Designing a minibinder against an Hpt domain

The target is an Hpt domain-containing protein from Phenylobacterium sp., possibly one domain of it: MNDPMASLRARFVDRLRDDLAELRSGAPARPLVHRMAGTAGMLGFVELGRLAAVVDAQLAEGDPAEPADWDALLTAMDELTQKPA

The starting design is a 93-residue minibinder: GDDDDDDDDWTRVPLEFWRVDRDGDLIHYGYTLLFRRDGTIDAWRFSRPAEDRDEPPEYEPITFRELLEELSSFSDAAVELLLEIVEVVQEQQ

The two are predicted to dock like this:
Amino acid sequence: MNDPMASLRARFVDRLRDDLAELRSGAPARPLVHRMAGTAGMLGFVELGRLAAVVDAQLAEGDPAEPADWDALLTAMDELTQKPA
Amino acid sequence: GDDDDDDDDWTRVPLEFWRVDRDGDLIHYGYTLLFRRDGTIDAWRFSRPAEDRDEPPEYEPITFRELLEELSSFSDAAVELLLEIVEVVQEQQ
């Protein structure tokens, strides 16, 4: 019995690790956050997807993200990338 | 019945995401895809304000093309991922 979605989820988490490092280094946030908003929920990372959508909308207005929403997003990314698969 | 179903190989894939609409409201979107053995894909969708997420969603049917159009209005990455999901699921059938 093979879960066809498992490899897609694993690849998403690998990319999330790279994205987190880029965000921490000061890379432009909107492209990374927008991608997460469009994809995380589809793979079952539902809370990450919600947090990304909130931050994405803030950034779309040209504003910095609200600090609490930003911190929640990065914390969710960190938790997902620190845990074994 | 004849509809007891491992041999029909219908695969159901639920997908969800959230989007902030033009009015600033957080909207919960959901889709269910049904992959049939003959290669056709049936789809259903819902959307609702995030405040209503505890209520059962009301699904309505859509075509796969309509699903692609809806996702492409939001995110090219969502479209790319949808197409990868289709490929992966259909290879398992």

The site is mostly helical. Its middle runs from target H34 to L43, where glycines G38 and G41 leave the backbone accessible beside the hydrophobic M42. Target V46, R50 and A57 form one flank, and P4, M5, L8 and R11 the other. The binder's first strand lies along M42 and the V46 flank, while its second helix reaches from target R35 to P4.

All structures and binding effects here are predictions, and none is an experimental measurement. Each trial alters the parent, meaning the best design so far, and is compared with it.

Trial 1. W18F is computed to be favorable. Tryptophan at this position in the binder's first strand packs against target V46 and R50, and phenylalanine keeps both partners. The smaller ring may fit more easily between the valine and the arginine's aliphatic stem, although the contacts alone do not explain the gain. This variant becomes the parent.

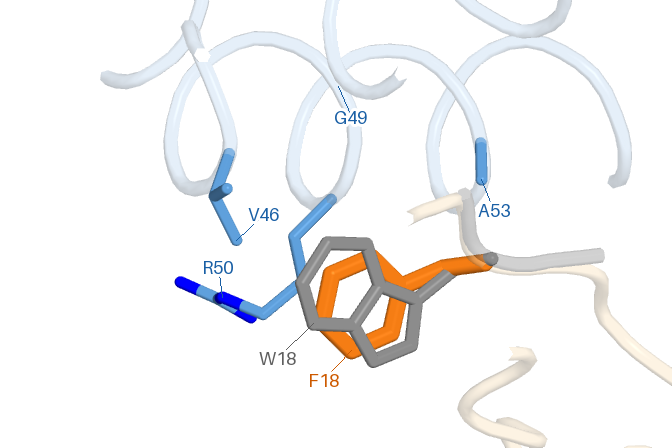
W18F beside target V46, G49, R50 and A53, with the old side chain in gray, the new one in orange and target residues in blue. These views use one predicted model apiece and draw its polar contacts as dashes; the description keeps to bonds found in a majority of the models.

Trial 2. D5K with F17L gives a predicted gain. Binder position 5, in a loop, has no lasting target contact with either charge. In the first strand, F17 only grazes target A37, whereas leucine packs against G38 and M42. Binder V13 and S75 also gain packing on target M5 and H34. Leucine's closer fit is a plausible cause, but it is not tested alone. Both substitutions are kept.

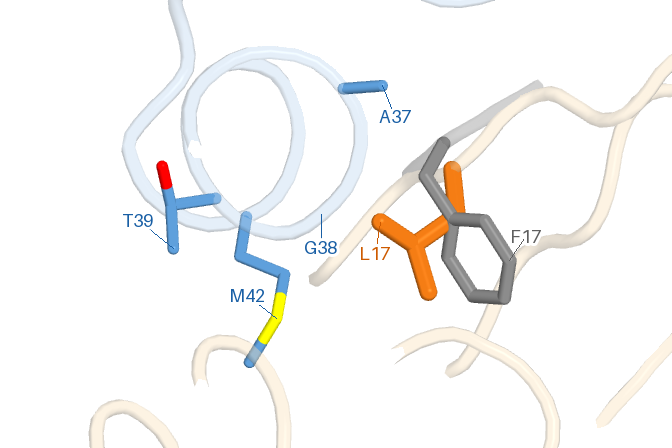
F17L with target A37, G38, T39 and M42.

Trial 3. G1S, D4V and L17N together are computed to be favorable. Binder loop positions 1 and 4 hold no steady contact before or after. N17 trades leucine's packing for hydrogen bonds to the backbone of target A37, G38 and G41, and rests against G41. A small amide suits a surface where glycines expose the main chain, which probably outweighs the packing lost by binder V13, L26 and S75. The credit cannot be assigned with certainty, and all three substitutions enter the parent.

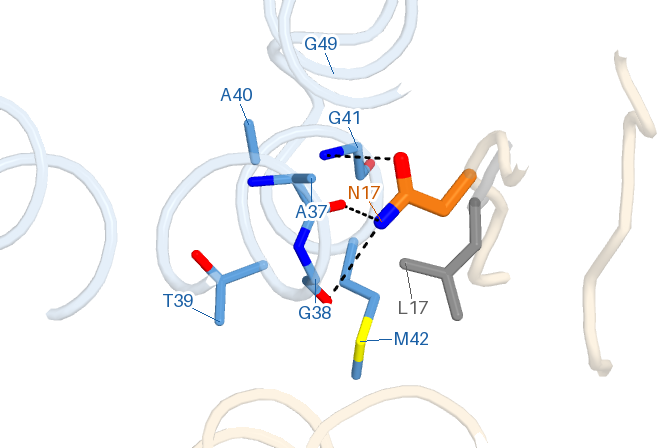
L17N with target A37 through M42 and G49.

Trial 4. L15I with F74L leaves predicted binding about the same. Isoleucine in the binder's first strand covers target M42 as leucine does, and position 74, in the first helix, only brushes target H34 with either side chain. Binder N17 loses its hydrogen bond to G41 without evident net cost. These hydrophobic exchanges appear tolerated, and the parent stays.

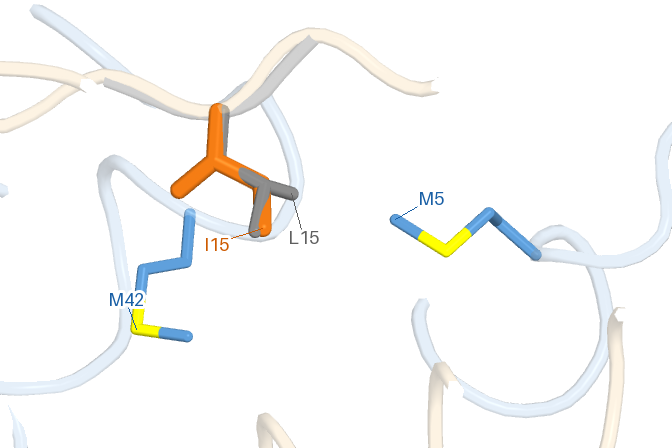
L15I with target M5 and M42.

Trial 5. E16D, R22T and I85R bring a large predicted loss. In the parent, binder E16 makes a backbone hydrogen bond with target M42 and packs on V46, I85 in the second helix packs on target M5, and R22 lies in a loop without stable contact. The variant cannot be placed reliably, so its contacts are unknown. A charge against M5 or a strand weakened by aspartate could be responsible. None is kept.

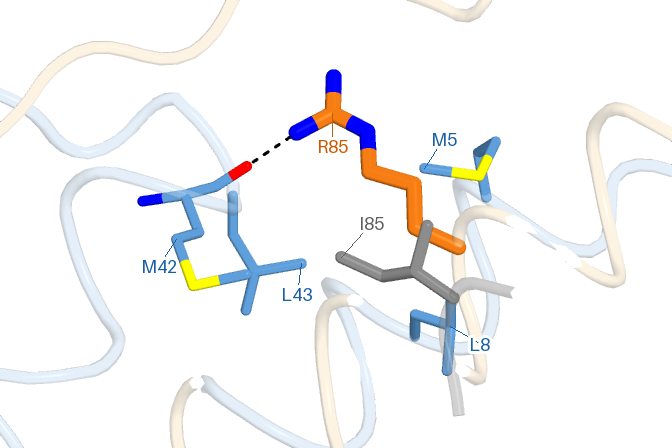
I85R with target M5, L8, M42 and L43.

Trial 6. N17F with A77T is computed to be unfavorable. Phenylalanine packs on target G38 and M42 but cannot make asparagine's side-chain hydrogen bonds to the target backbone. T77, in the binder's second helix, keeps alanine's contact with target R35 and adds T39, while binder L26 and E84 gain packing on V54 and L8. The added packing apparently fails to replace the polar anchor, though threonine may share the blame. The parent is retained.

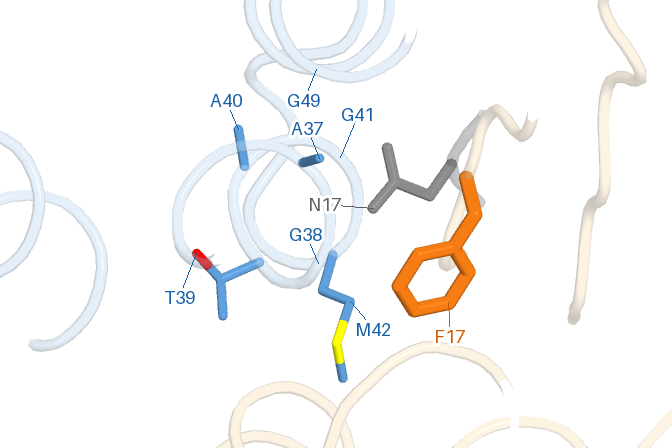
N17F with target A37 through M42 and G49.

Trial 7. E16T is computed to be roughly neutral. Threonine gives up glutamate's packing on target V46 but preserves the hydrogen bond with M42, which joins backbone to backbone and needs no particular side chain. Threonine also suits a strand. Neither glutamate's charge nor its reach seems essential, but with no gain the parent keeps E16.

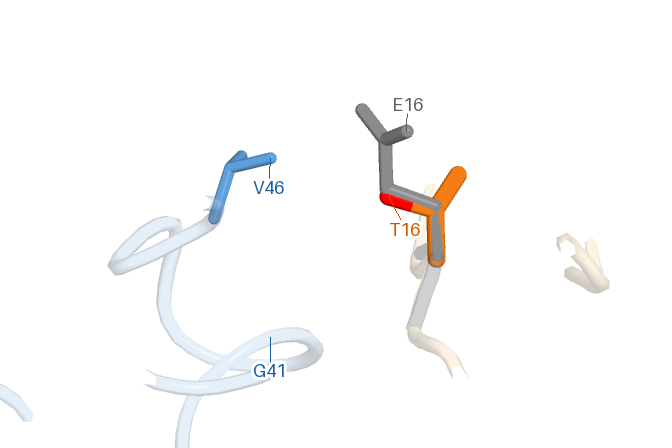
E16T with target G41 and V46.

Trial 8. For E16M, F18Y and R19E, all in the binder's first strand, the predicted loss is large. M16 keeps the backbone bond to target M42 but no longer packs on V46. Y18 meets V46 and R50 as phenylalanine does, and position 19 stays at the edge of target A53. Binder N17 loses its bond to G41. Similar contacts are lost harmlessly in trials 4 and 7, so they do not account for the size of this effect. The variant is dropped.

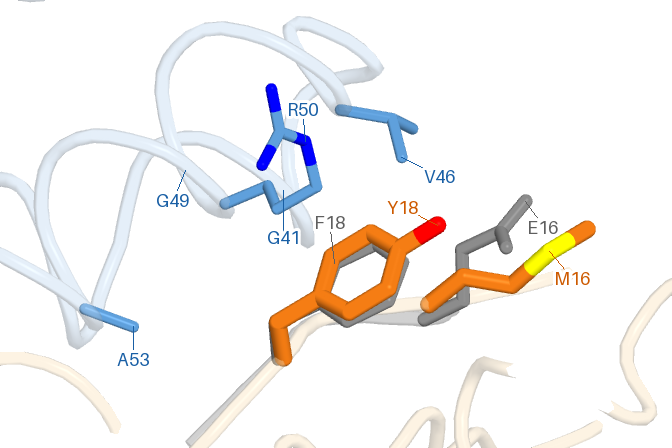
F18Y and E16M with target G41, V46, G49, R50 and A53.

Trial 9. S75Y, L81H and V88I produce a predicted loss. In a binder loop, Y75 packs on target H34, A37 and G38, where serine makes only glancing contact. In the second helix, H81 keeps leucine's partners, T39, M42 and L43, and adds a hydrogen bond to the T39 backbone, while I88 reaches L8 as well as P4. Binder E84 also gains L8. However, N17 loses its bonds to G38 and G41, and A77 leaves R35. The new contacts may come at the expense of the central anchor. The parent stands.

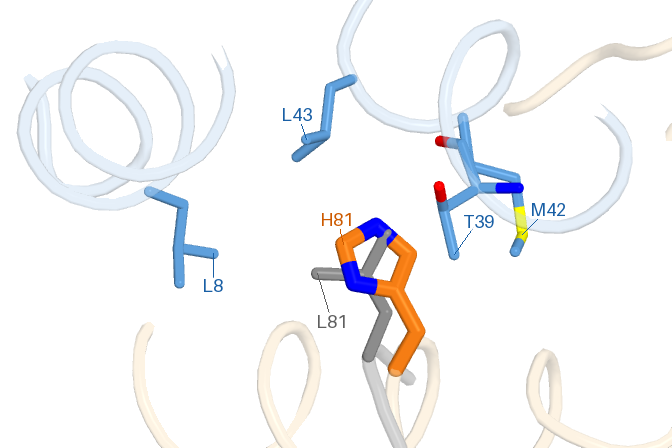
L81H with target L8, T39, M42 and L43.

Trial 10. I85K alone is computed to be unfavorable. Lysine still packs on target M5 and adds a hydrogen bond to the M42 backbone, and binder E84 and V88 pick up L8 and M5. The likely cost is moving a charged group out of water into hydrophobic surroundings, which the new bond may not repay. The parent keeps isoleucine.

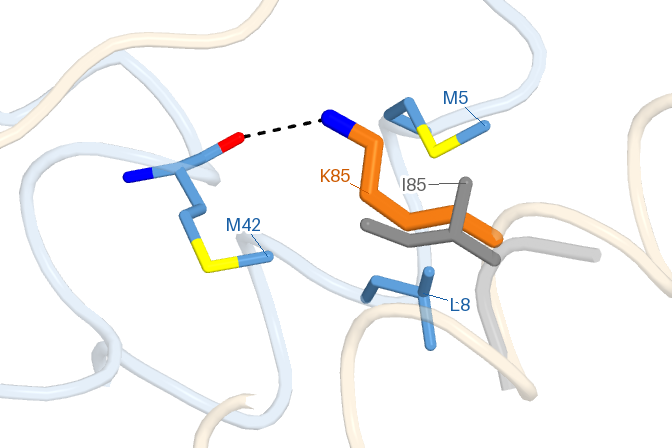
I85K with target M5, L8 and M42.

Trial 11. E84Q makes little predicted difference. Glutamate in the binder's second helix forms a salt bridge with target R11, whereas neutral glutamine, of similar length, packs on L8. Either the bridge contributes little, as is common near solvent, or the packing compensates. E84 stays in the parent.

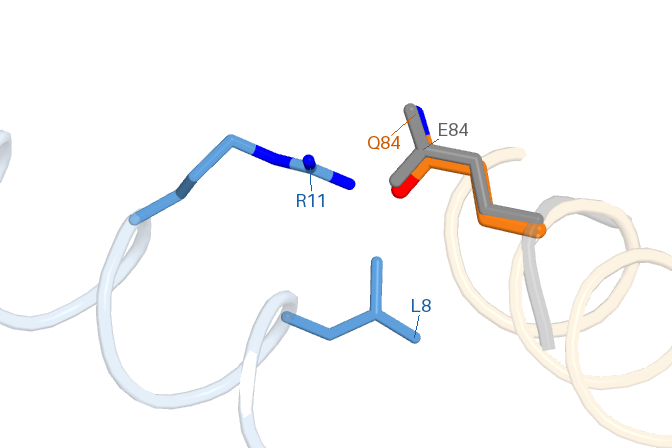
E84Q with target L8 and R11.

Trial 12. L15K with S75T is computed to be strongly unfavorable. In the parent, binder L15 covers target M42 and S75 skims H34 and G38. No dependable binding arrangement emerges for the variant. Since isoleucine is tolerated at position 15, putting a charge against the methionine is a reasonable suspect, although threonine's branch could also crowd the target helix. Neither is adopted.

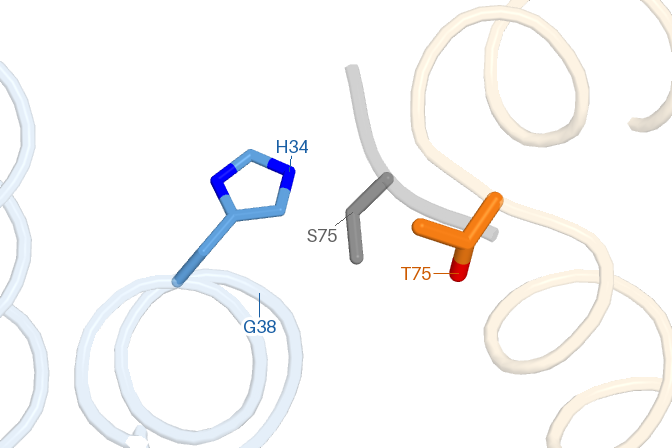
S75T with target H34 and G38, shown with the variant laid onto the parent's pose.

Trial 13. A large predicted loss follows V20R with A78I. R20, in the binder's first strand, still meets target A57, and I78, in the second helix, still meets G38. Binder Y29 and Y31 gain contact with M42, and V88 with L8. Both substitutions put larger side chains against very small target residues, so crowding may shift the binder, but the contacts do not establish a cause. The parent is unchanged.

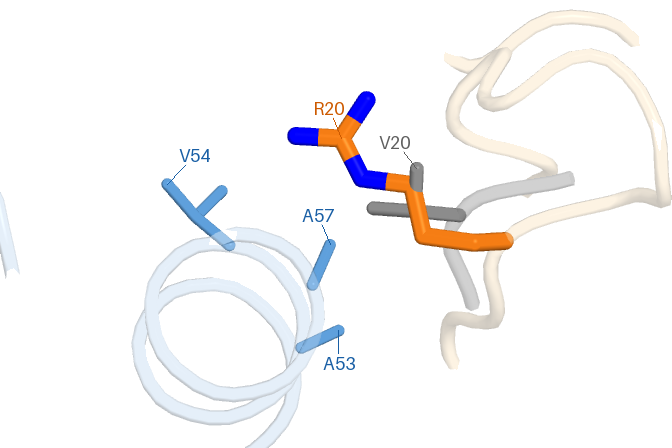
V20R with target A53, V54 and A57.

Trial 14. R53Y with L81H is computed to be unfavorable. Tyrosine removes a binder loop's positive charge from beside target R50, which should relieve repulsion, and lightly touches V46. H81 retains leucine's packing on T39, M42 and L43, and binder V88 gains L8, but N17 loses its bonds to G38 and G41, as in trial 9. The repetition suggests that a polar ring in this largely hydrophobic patch unsettles the neighboring anchor, though L81H is never tested alone. Both are discarded.

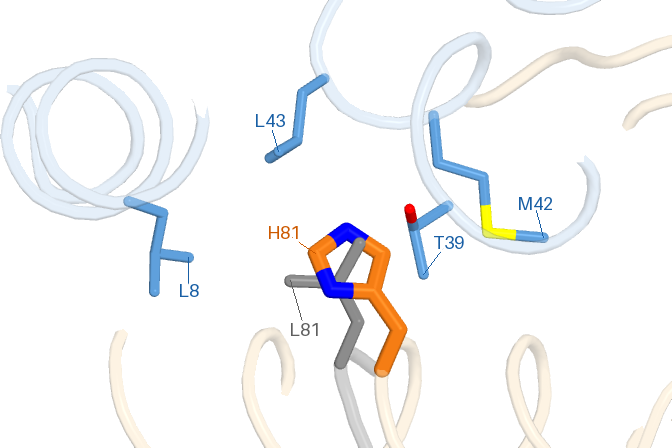
L81H with target L8, T39, M42 and L43.

Trial 15. V89I yields no clear predicted gain or loss. Valine, late in the binder's second helix, scarcely reaches target P4, and the longer isoleucine packs against it. Extra contact at this rim of the site seems to be worth little, so the parent keeps valine.

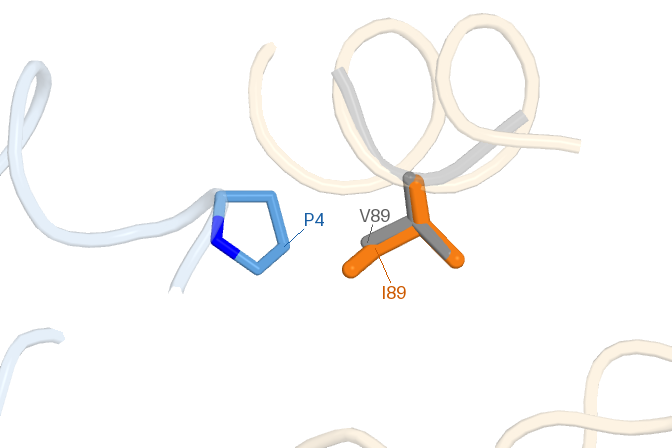
V89I with target P4.

Trial 16. E16D, E84N and I85L are computed to be strongly unfavorable. Binder D16 keeps the backbone bond to target M42 but loses V46. N84 gives up the R11 salt bridge and only grazes L8, while L85 packs on L8 as well as M5. Binder F74 gains a backbone hydrogen bond to H34, but N17 loses its bonds to A37 and G41 and its packing on G41. Aspartate, a poor strand former also present in trial 5, may displace the adjacent N17, but it is not isolated. The variant is set aside.

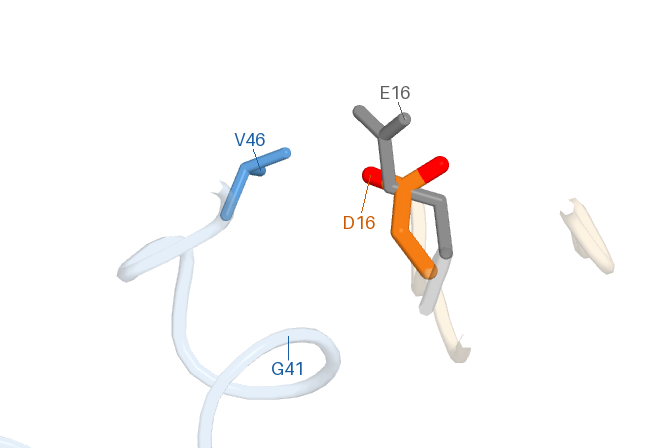
E16D with target G41 and V46.

The best design overall comes from trial 3 and differs from the start by G1S, D4V, D5K, F17N and W18F. Its predicted binding is far better than the start's, and its interface is modelled with confidence: SDDVKDDDDWTRVPLENFRVDRDGDLIHYGYTLLFRRDGTIDAWRFSRPAEDRDEPPEYEPITFRELLEELSSFSDAAVELLLEIVEVVQEQQ

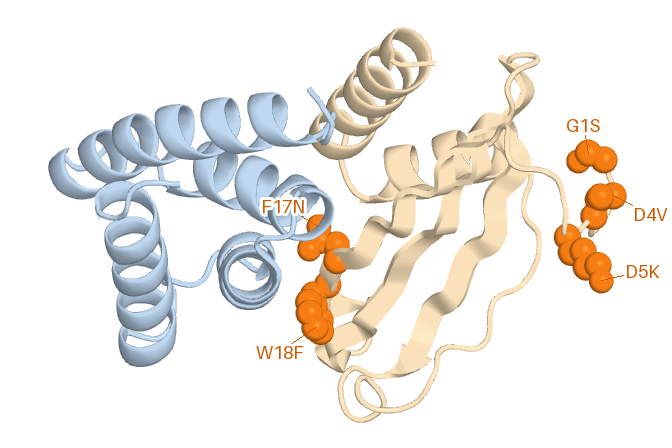
The final complex, with the target in pale blue, the binder in pale orange and side chains that differ from the start as orange spheres.

Against this target, the predictions favor a small polar anchor surrounded by hydrophobic packing. Binder position 17 does best with asparagine, which bonds to the backbone of target A37, G38 and G41. Beside it, position 16 supplies a backbone bond to M42 and accepts glutamate or threonine, and position 18 prefers phenylalanine to tryptophan against V46 and R50. The favored packing uses leucine or isoleucine at 15 against M42, leucine at 81 against T39, M42 and L43, and isoleucine at 85 against M5. Compact V20, A77 and A78 sit against target A57, R35 and G38, while positions 84 and 89 at the rim tolerate conservative changes.

The predictions disfavor lysine at binder position 85. Less directly, because these substitutions come in groups, they also argue against a charge at 15, aspartate at 16, histidine at 81 and bulk at 20 or 78. Added contacts alone are a poor guide, especially when they come with a weaker hold by N17 on the target backbone.